# Engineering a nanobody against an ArsR/SmtB family metalloregulator

The target is a metalloregulator ArsR/SmtB family transcription factor from Bacillota.

Target sequence: MTEIYKALSDESRLRILNLLLQRELCVCEIEAVLSMSQTNVSRHLNKLRSAGIVGHSKKAQWVYYALNPEFVDQHPYLYQHLKEQLNKEPQFISDLDRLNSGKTQAELCASPATKLLKEKL

Starting nanobody, numbered sequentially along its chain: QVQLVETGGGLVQPGGSLRLSCTASGFTSGFDLMNWVRQAPGKGLEWLSGIWSNNGATYYADSVKGRFTISRDNAKNTLYLQMNSLQPDDTAVYFCAKVEYKETPYYALPSRVIWGQGTQVTVSS

Predicted complex (target, then binder):
């Protein structure tokens, strides 16, 4: 229980979690939507995963993250509280608007890579 | 050591077509995004198009959508750019660029970028 609250006590991790409350996402989609670096997103996902809040899977070489079903089953009131409360704040609402912009996974995941091409030059 | 070599540049008249090739040599690991980028004289780099190795999904800059087509032949380790309806402002050095991904059980993220040397495309009467 303490590890869960420690994992949830960070704004960046709550922003990531709010996206994952909507659907399964890959790291590059999260990076694109939140405008966070690949290192930051991966570090935060590892903390959420180590606390048992999210799980991961690999599909066609993409690594996807989603809510851990065990977390939802073991903590139904906390899960429901997070679903209801996170979307009351402007930043979290804005994050979901970007997630739901109509861009495909291929387009979202390309955005961080094309940024690297511009920065290296 | 991975090396990228662009070919197929040259002089073409306005309205013409050209196909660029980018051949990869050396050891390559499996997951990447291959890109075409150009640099017009006196200008910065402009990203044009990309294709994902894992599923072949493509995407384009608005400036070339409908005129340029990216494709990949995995058996030949070759990336293509078909350029149609070329205009003088398409004159540039065209580069291919490979964004390699590092895969772990937990993530797949961009790890390095490999650039080709470029090929000149000139669109002129």
């Amino acid at each position: 229980m303490t590890e869960i609250y420690k994992a949830l006590s960070d704004e960046s991790r709550l922003r990531i979690l709010n996206l994952l409350l909507q659907r399964e996402l890959c790291v590059c989609e999260i990076e694109a939507v939140l405008s966070m670096s690949q290192t930051n997103v991966s570090r935060h996902l590892n903390k959420l995963r180590s606390a048992g809040i999210v799980g991961h899977s690999k599909k066609a070489q993409w690594v996807y993250y989603a809510l851990n079903p065990e977390f939802v089953d073991q903590h139904p009131y906390l899960y429901q509280h997070l679903k209801e409360q996170l979307n009351k704040e402007p930043q979290f609402i804005s994050d979901l608007d970007r997630l739901n912009s109509g861009k495909t996974q291929a387009e979202l995941c390309a955005s961080p890579a094309t940024k690297l091409l511009k920065e290296k030059l | 050591q991975v090396q990228l070599v662009e070919t197929g540049g040259g002089l073409v008249q306005p309205g013409g077509s050209l196909r660029l090739s980018c051949t990869a040599s050396g050891f390559t690991s499996g997951f990447d995004l291959m890109n075409w980028v150009r640099q017009a004289p006196g200008k910065g780099l402009e990203w044009l198009s990309g294709i994902w190795s894992n599923n072949g999904a493509t995407y384009y800059a608005d400036s070339v959508k409908g005129r340029f087509t990216i494709s990949r032949d995995n058996a030949k380790n070759t990336l293509y750019l078909q350029m149609n309806s070329l205009q003088p402002d398409d004159t540039a050095v065209y580069f291919c660029a490979k964004v390699e991904y590092k895969e772990t059980p937990y993530y797949a993220l961009p790890s390095r970028v490999i650039w080709g040397q470029g090929t000149q495309v000139t669109v002129s009467s």

Every structure here is a prediction, and every outcome is computed from those structures rather than measured.

(1) The swap Y59E, in CDR2, ranks worse than the starting nanobody, which serves as the first template. The tyrosine rests against target A110 and T114, whereas the glutamate variant cannot be placed on the target with confidence. A plausible cause is the new negative charge, which would lie near the target's acidic E107. The template keeps Y59.

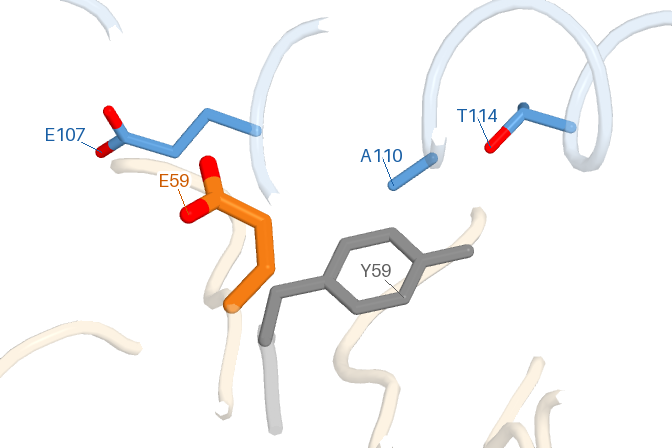
Y59E beside target E107, A110 and T114, with the old side chain in gray, the new one in orange and target residues in blue. In every panel, a dashed line is a polar contact in that particular model; the text goes by what most predictions agree on, which may be fewer bonds.

(2) In CDR3, Y106F leaves the ranking essentially unchanged. The tyrosine lies against target R49 and H56 and makes a backbone hydrogen bond to target Y65. Phenylalanine, which lacks only the hydroxyl, merely brushes these residues and their neighbors, and binder E103 loses its hydrogen bond to target Q61. These contacts therefore seem to contribute little. With no advantage to offer, the swap is not adopted.

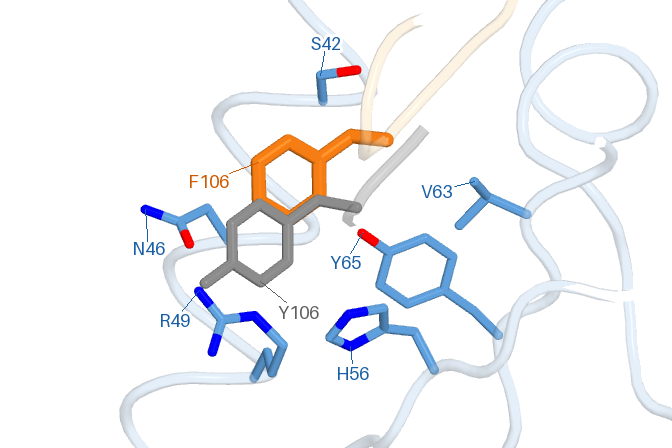
Y106F with target S42, N46, R49, H56, V63 and Y65.

(3) With F31G in CDR1, the modelled interaction gets weaker. The template's phenyl ring sits against target Q61 and W62. Glycine removes the side chain altogether, and no reliable binding mode emerges. The lost aromatic contact is a likely cause, although glycine may also loosen the loop. F31 stays.

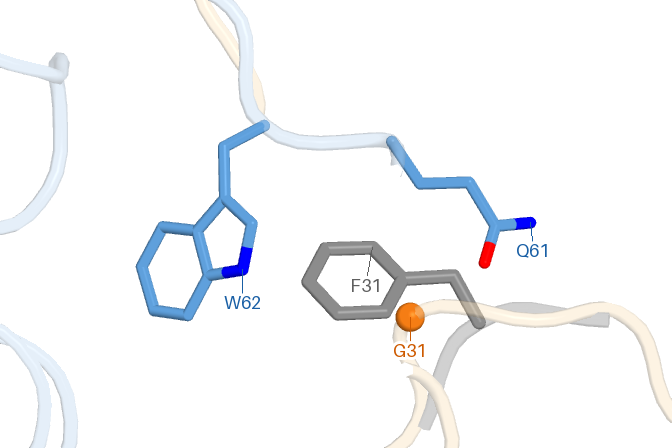
F31G near target Q61 and W62, with the variant superimposed on the template's pose.

(4) The CDR3 variant Y101R underperforms in silico. The tyrosine only grazes target C109 and A113, yet putting a flexible, positively charged arginine there leaves the nanobody's placement uncertain. Such light contacts do not explain the result; perhaps the ring helps to shape the loop. The template is unchanged.

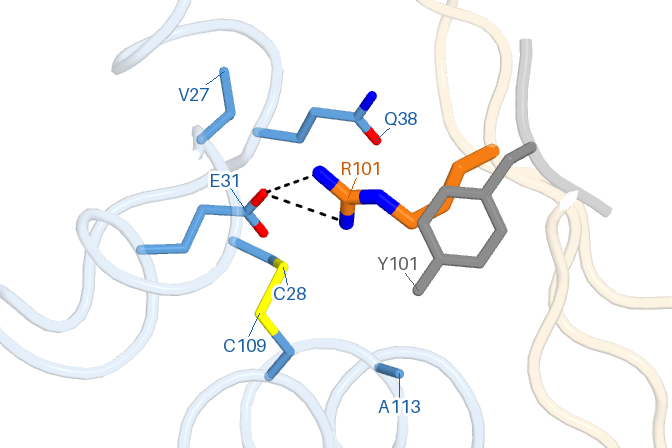
Y101R among target V27, C28, E31, Q38, C109 and A113.

(5) Y107N, also in CDR3, brings a predicted gain. Tyrosine contacts target V27 and S42, while the smaller, polar asparagine keeps only the contact with V27. Elsewhere, binder V99 loses its contact with target A113. No added contact accounts for the improvement, though a compact side chain may let the loop settle more easily. This variant becomes the template.

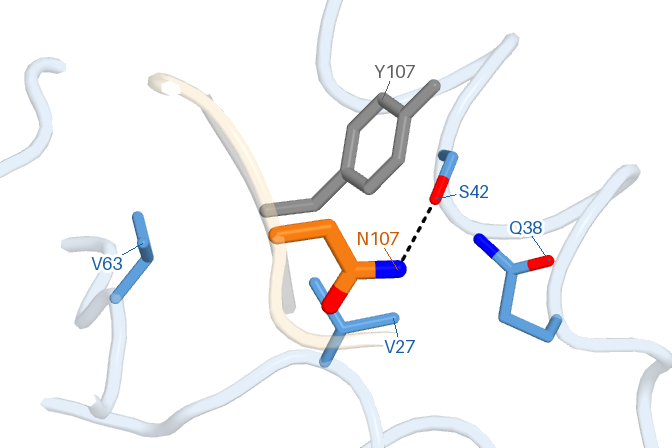
Y107N beside target V27, Q38, S42 and V63.

(6) Back in CDR1, F31N produces a large predicted loss. The ring that meets target Q61 and W62 gives way to a small polar amide, and the complex is no longer modelled with confidence. Since neither glycine nor asparagine can stand in for phenylalanine, this patch probably favors a broad nonpolar surface against its tryptophan. The swap is discarded.

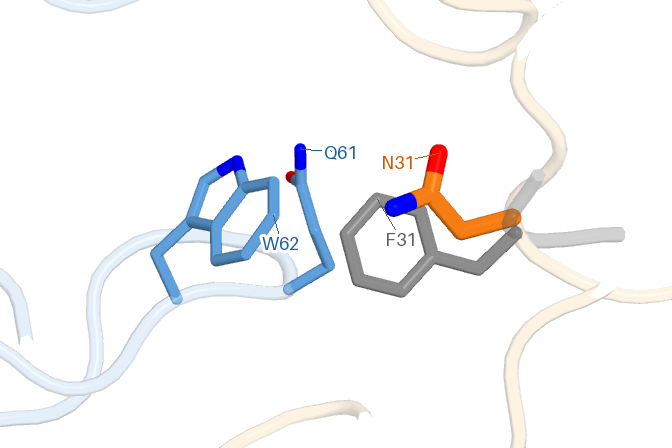
F31N next to target Q61 and W62.

(7) Combining F31G in CDR1 with P105E and N107Y in CDR3 gives a variant that ranks far worse. In the template, F31 meets target Q61 and W62, P105 skims target H56 and V63, and N107 contacts target V27. The variant has no dependable placement. F31G is unfavorable alone in variant 3, and N107Y undoes the gain of variant 5, so both are suspects. Trading a rigid proline for glutamate may add to the cost, but its share cannot be separated. None of the swaps is kept.

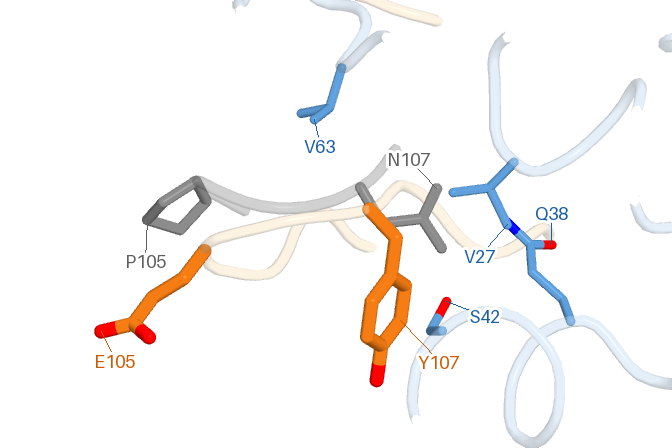
N107Y and P105E with target V27, Q38, S42 and V63.

(8) The CDR3 swaps A97E, Y106L and A108Y together make the modelled interaction much weaker. Beforehand, binder A97 lightly touches target L117, binder Y106 engages target R49, H56 and Y65, and binder A108 lies against target W62. Afterwards, the complex is too uncertain for contacts to be read. Burying a charge near the target's leucine could be costly, but no single swap can be blamed. The template stands.

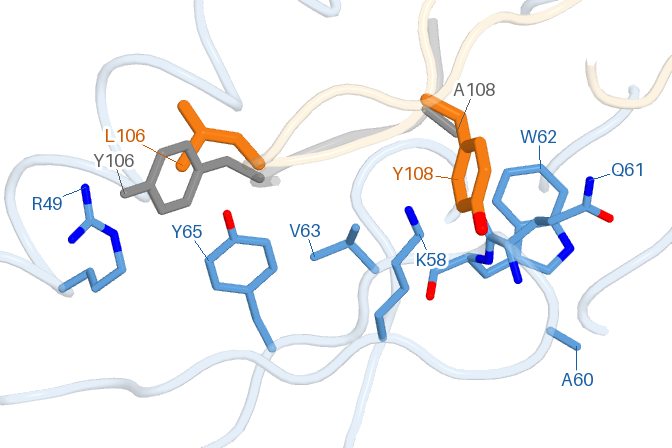
Y106L and A108Y superimposed on the template's pose, with target R49, K58, A60, Q61, W62, V63 and Y65.

(9) The CDR2 variant W52V is expected to be a much weaker binder. The tryptophan spans target W62, A106 and C109 and forms a hydrogen bond to the backbone of target A106. Valine is hydrophobic too, but it has neither the reach of the indole ring nor its NH donor, which may be why no convincing complex is predicted. Binder W52 is retained.

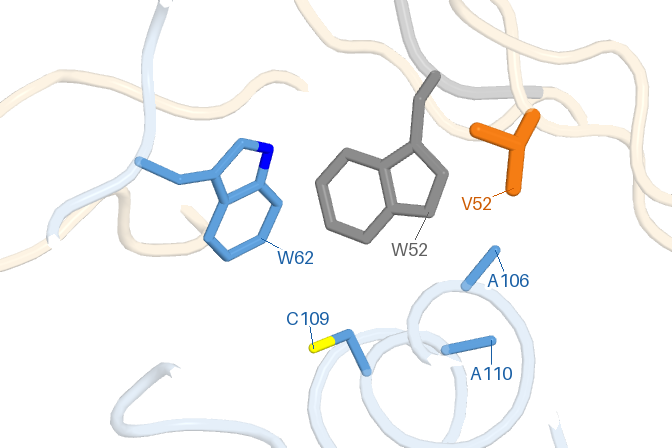
W52V beside target W62, A106, C109 and A110.

(10) A variant carrying Y59A in CDR2 with Y106H and L109E in CDR3 outperforms the template in silico. Alanine at binder position 59 keeps the contact that tyrosine now makes with target E107 but gives up target A110. The histidine meets target S42 in place of R49, H56 and Y65, and the glutamate only grazes target Q38, where leucine sits more closely.

Meanwhile, binder V37, V99 and V113 gain contacts with target L117, A113 and L116, respectively. A closer fit along this hydrophobic helix may explain the gain, although it cannot be assigned to any one swap. The tolerance of alanine also suggests that the loss with Y59E reflects the added glutamate more than the missing ring. All three swaps enter the template.

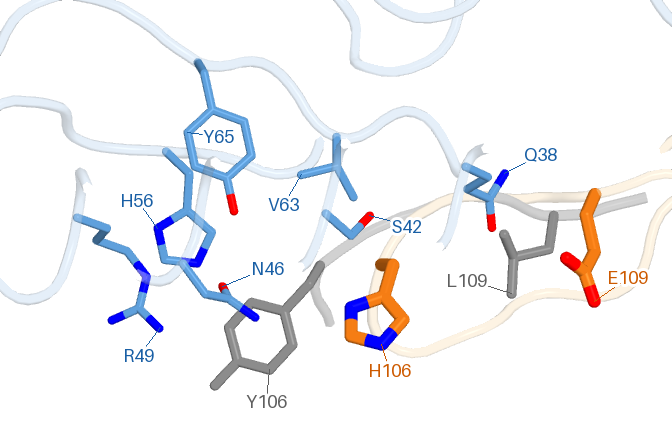
Y106H and L109E with target Q38, S42, N46, R49, H56, V63 and Y65.

(11) L33T, in CDR1, ranks far worse than the new template. Leucine makes a nonpolar contact with target A110, and with the shorter, more polar threonine the nanobody has no well-defined position. Because the target's alanine offers only a methyl group, the binder probably has to supply the reach. The template keeps L33.

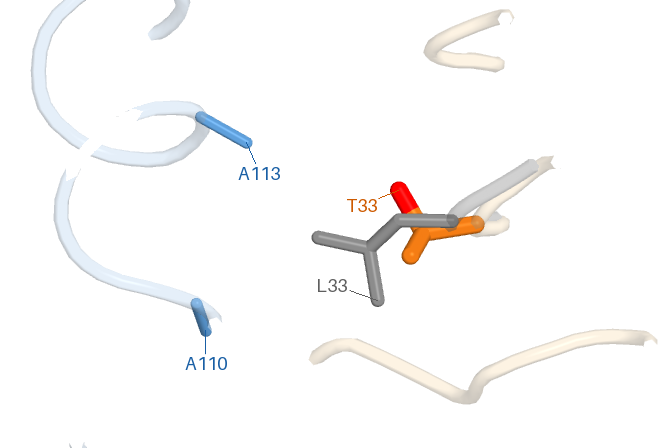
L33T near target A110 and A113.

(12) At the same position, L33S gives a large predicted loss. Serine offers even less nonpolar surface than threonine to replace the leucine against target A110, and the predicted complex is again unreliable. Both results point to a need for hydrophobic bulk, although they do not separate size from polarity. Leucine remains in place.

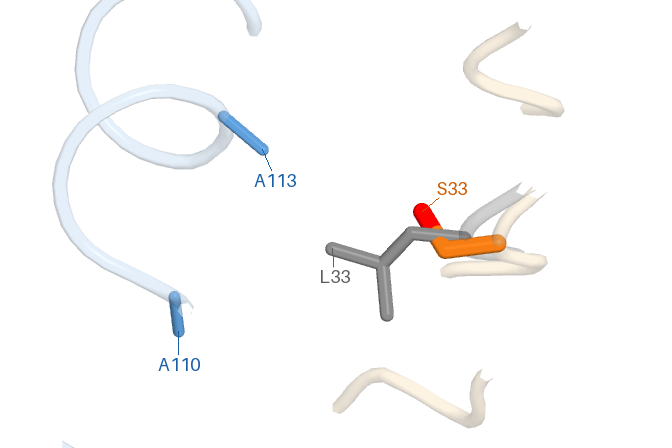
L33S near target A110 and A113.

(13) With W52L in CDR2 and A97Y and A108Q in CDR3, the variant underperforms by a wide margin in silico. Leucine contacts target W62, Q105 and A106, but loses target C109 and A110 and the hydrogen bond to the A106 backbone. The new tyrosine hydrogen-bonds to target T114 and rests on target L117. The glutamine lies against target W62 and V63, bonding to the backbone of V63 and, through its own backbone, to target Q38.

The whole nanobody also shifts. Binder W47, A59 and Y101 pick up target A110, A106 and W62, respectively, while binder N35, W47 and V99 lose target L117, T114 and A113. New contacts evidently need not make up for displaced ones. Variant 9 makes the missing tryptophan a likely contributor, but the other swaps may matter too. All three are dropped.

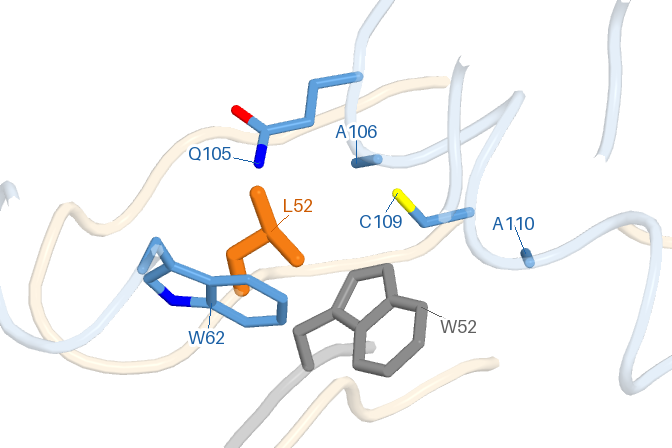
W52L with target W62, Q105, A106, C109 and A110.

(14) The single CDR2 swap W52G makes the modelled interaction far weaker. Glycine leaves no side chain to cover target W62, A106, C109 and A110 or to bond to the target's backbone, and no trustworthy pose is found. Taken with the valine and leucine variants, this suggests that the site depends on the indole's size, its hydrogen bond, or both. The tryptophan stays.

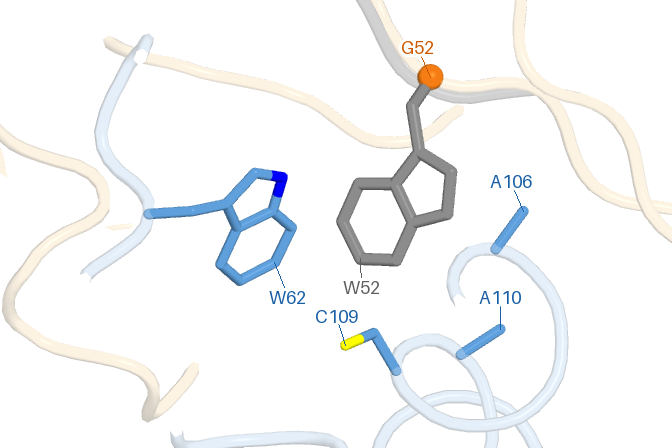
W52G superimposed on the template's pose, beside target W62, A106, C109 and A110.

(15) The CDR3 variant A108W is expected to be a much stronger binder. In the template, alanine makes only glancing contact with target Q38, Q61 and W62. Tryptophan lies against target Q61 and W62 and hydrogen-bonds to the backbone of Q61, while its own backbone bonds to target Q38. Nearby, binder H106 gains a contact with target Q38 and a hydrogen bond to target S42, and binder P110 reaches target P112. The large ring appears to fill unused space and seat the surrounding loop. This swap is kept.

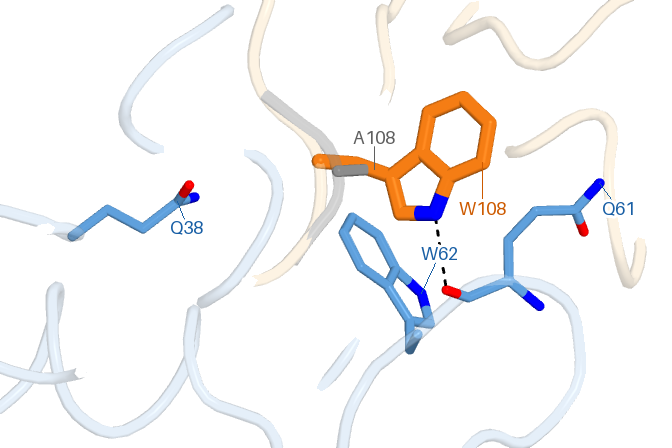
A108W beside target Q38, Q61 and W62.

Variant 15 is the best design overall. It carries Y59A, Y106H, Y107N, A108W and L109E, ranks far better than the starting nanobody, and has a confidently predicted interface.

Final sequence: QVQLVETGGGLVQPGGSLRLSCTASGFTSGFDLMNWVRQAPGKGLEWLSGIWSNNGATAYADSVKGRFTISRDNAKNTLYLQMNSLQPDDTAVYFCAKVEYKETPHNWEPSRVIWGQGTQVTVSS

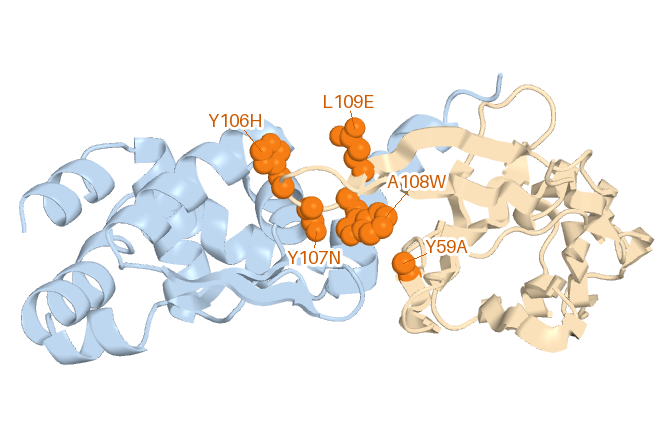
The final complex, with the target in pale blue, the nanobody in pale orange and the side chains that differ from the start as orange spheres.

Against this target, the predictions favor large aromatic side chains around target W62: phenylalanine at binder position 31 and tryptophans at 52 and 108, each tryptophan also hydrogen-bonding to the target's backbone. They favor nonpolar cover for target A110, A113, L116 and L117, supplied by binder L33, V37, V99, P110, V113 and W115, although only L33 is tested directly. Smaller polar residues suit the CDR3 stretch facing target V27, Q38 and S42, with binder N107 supported by a single swap and H106 only as part of a combination.

The predictions argue against shrinking binder W52, putting small or polar residues in place of F31 or L33, and introducing glutamate at binder position 59 or arginine at 101.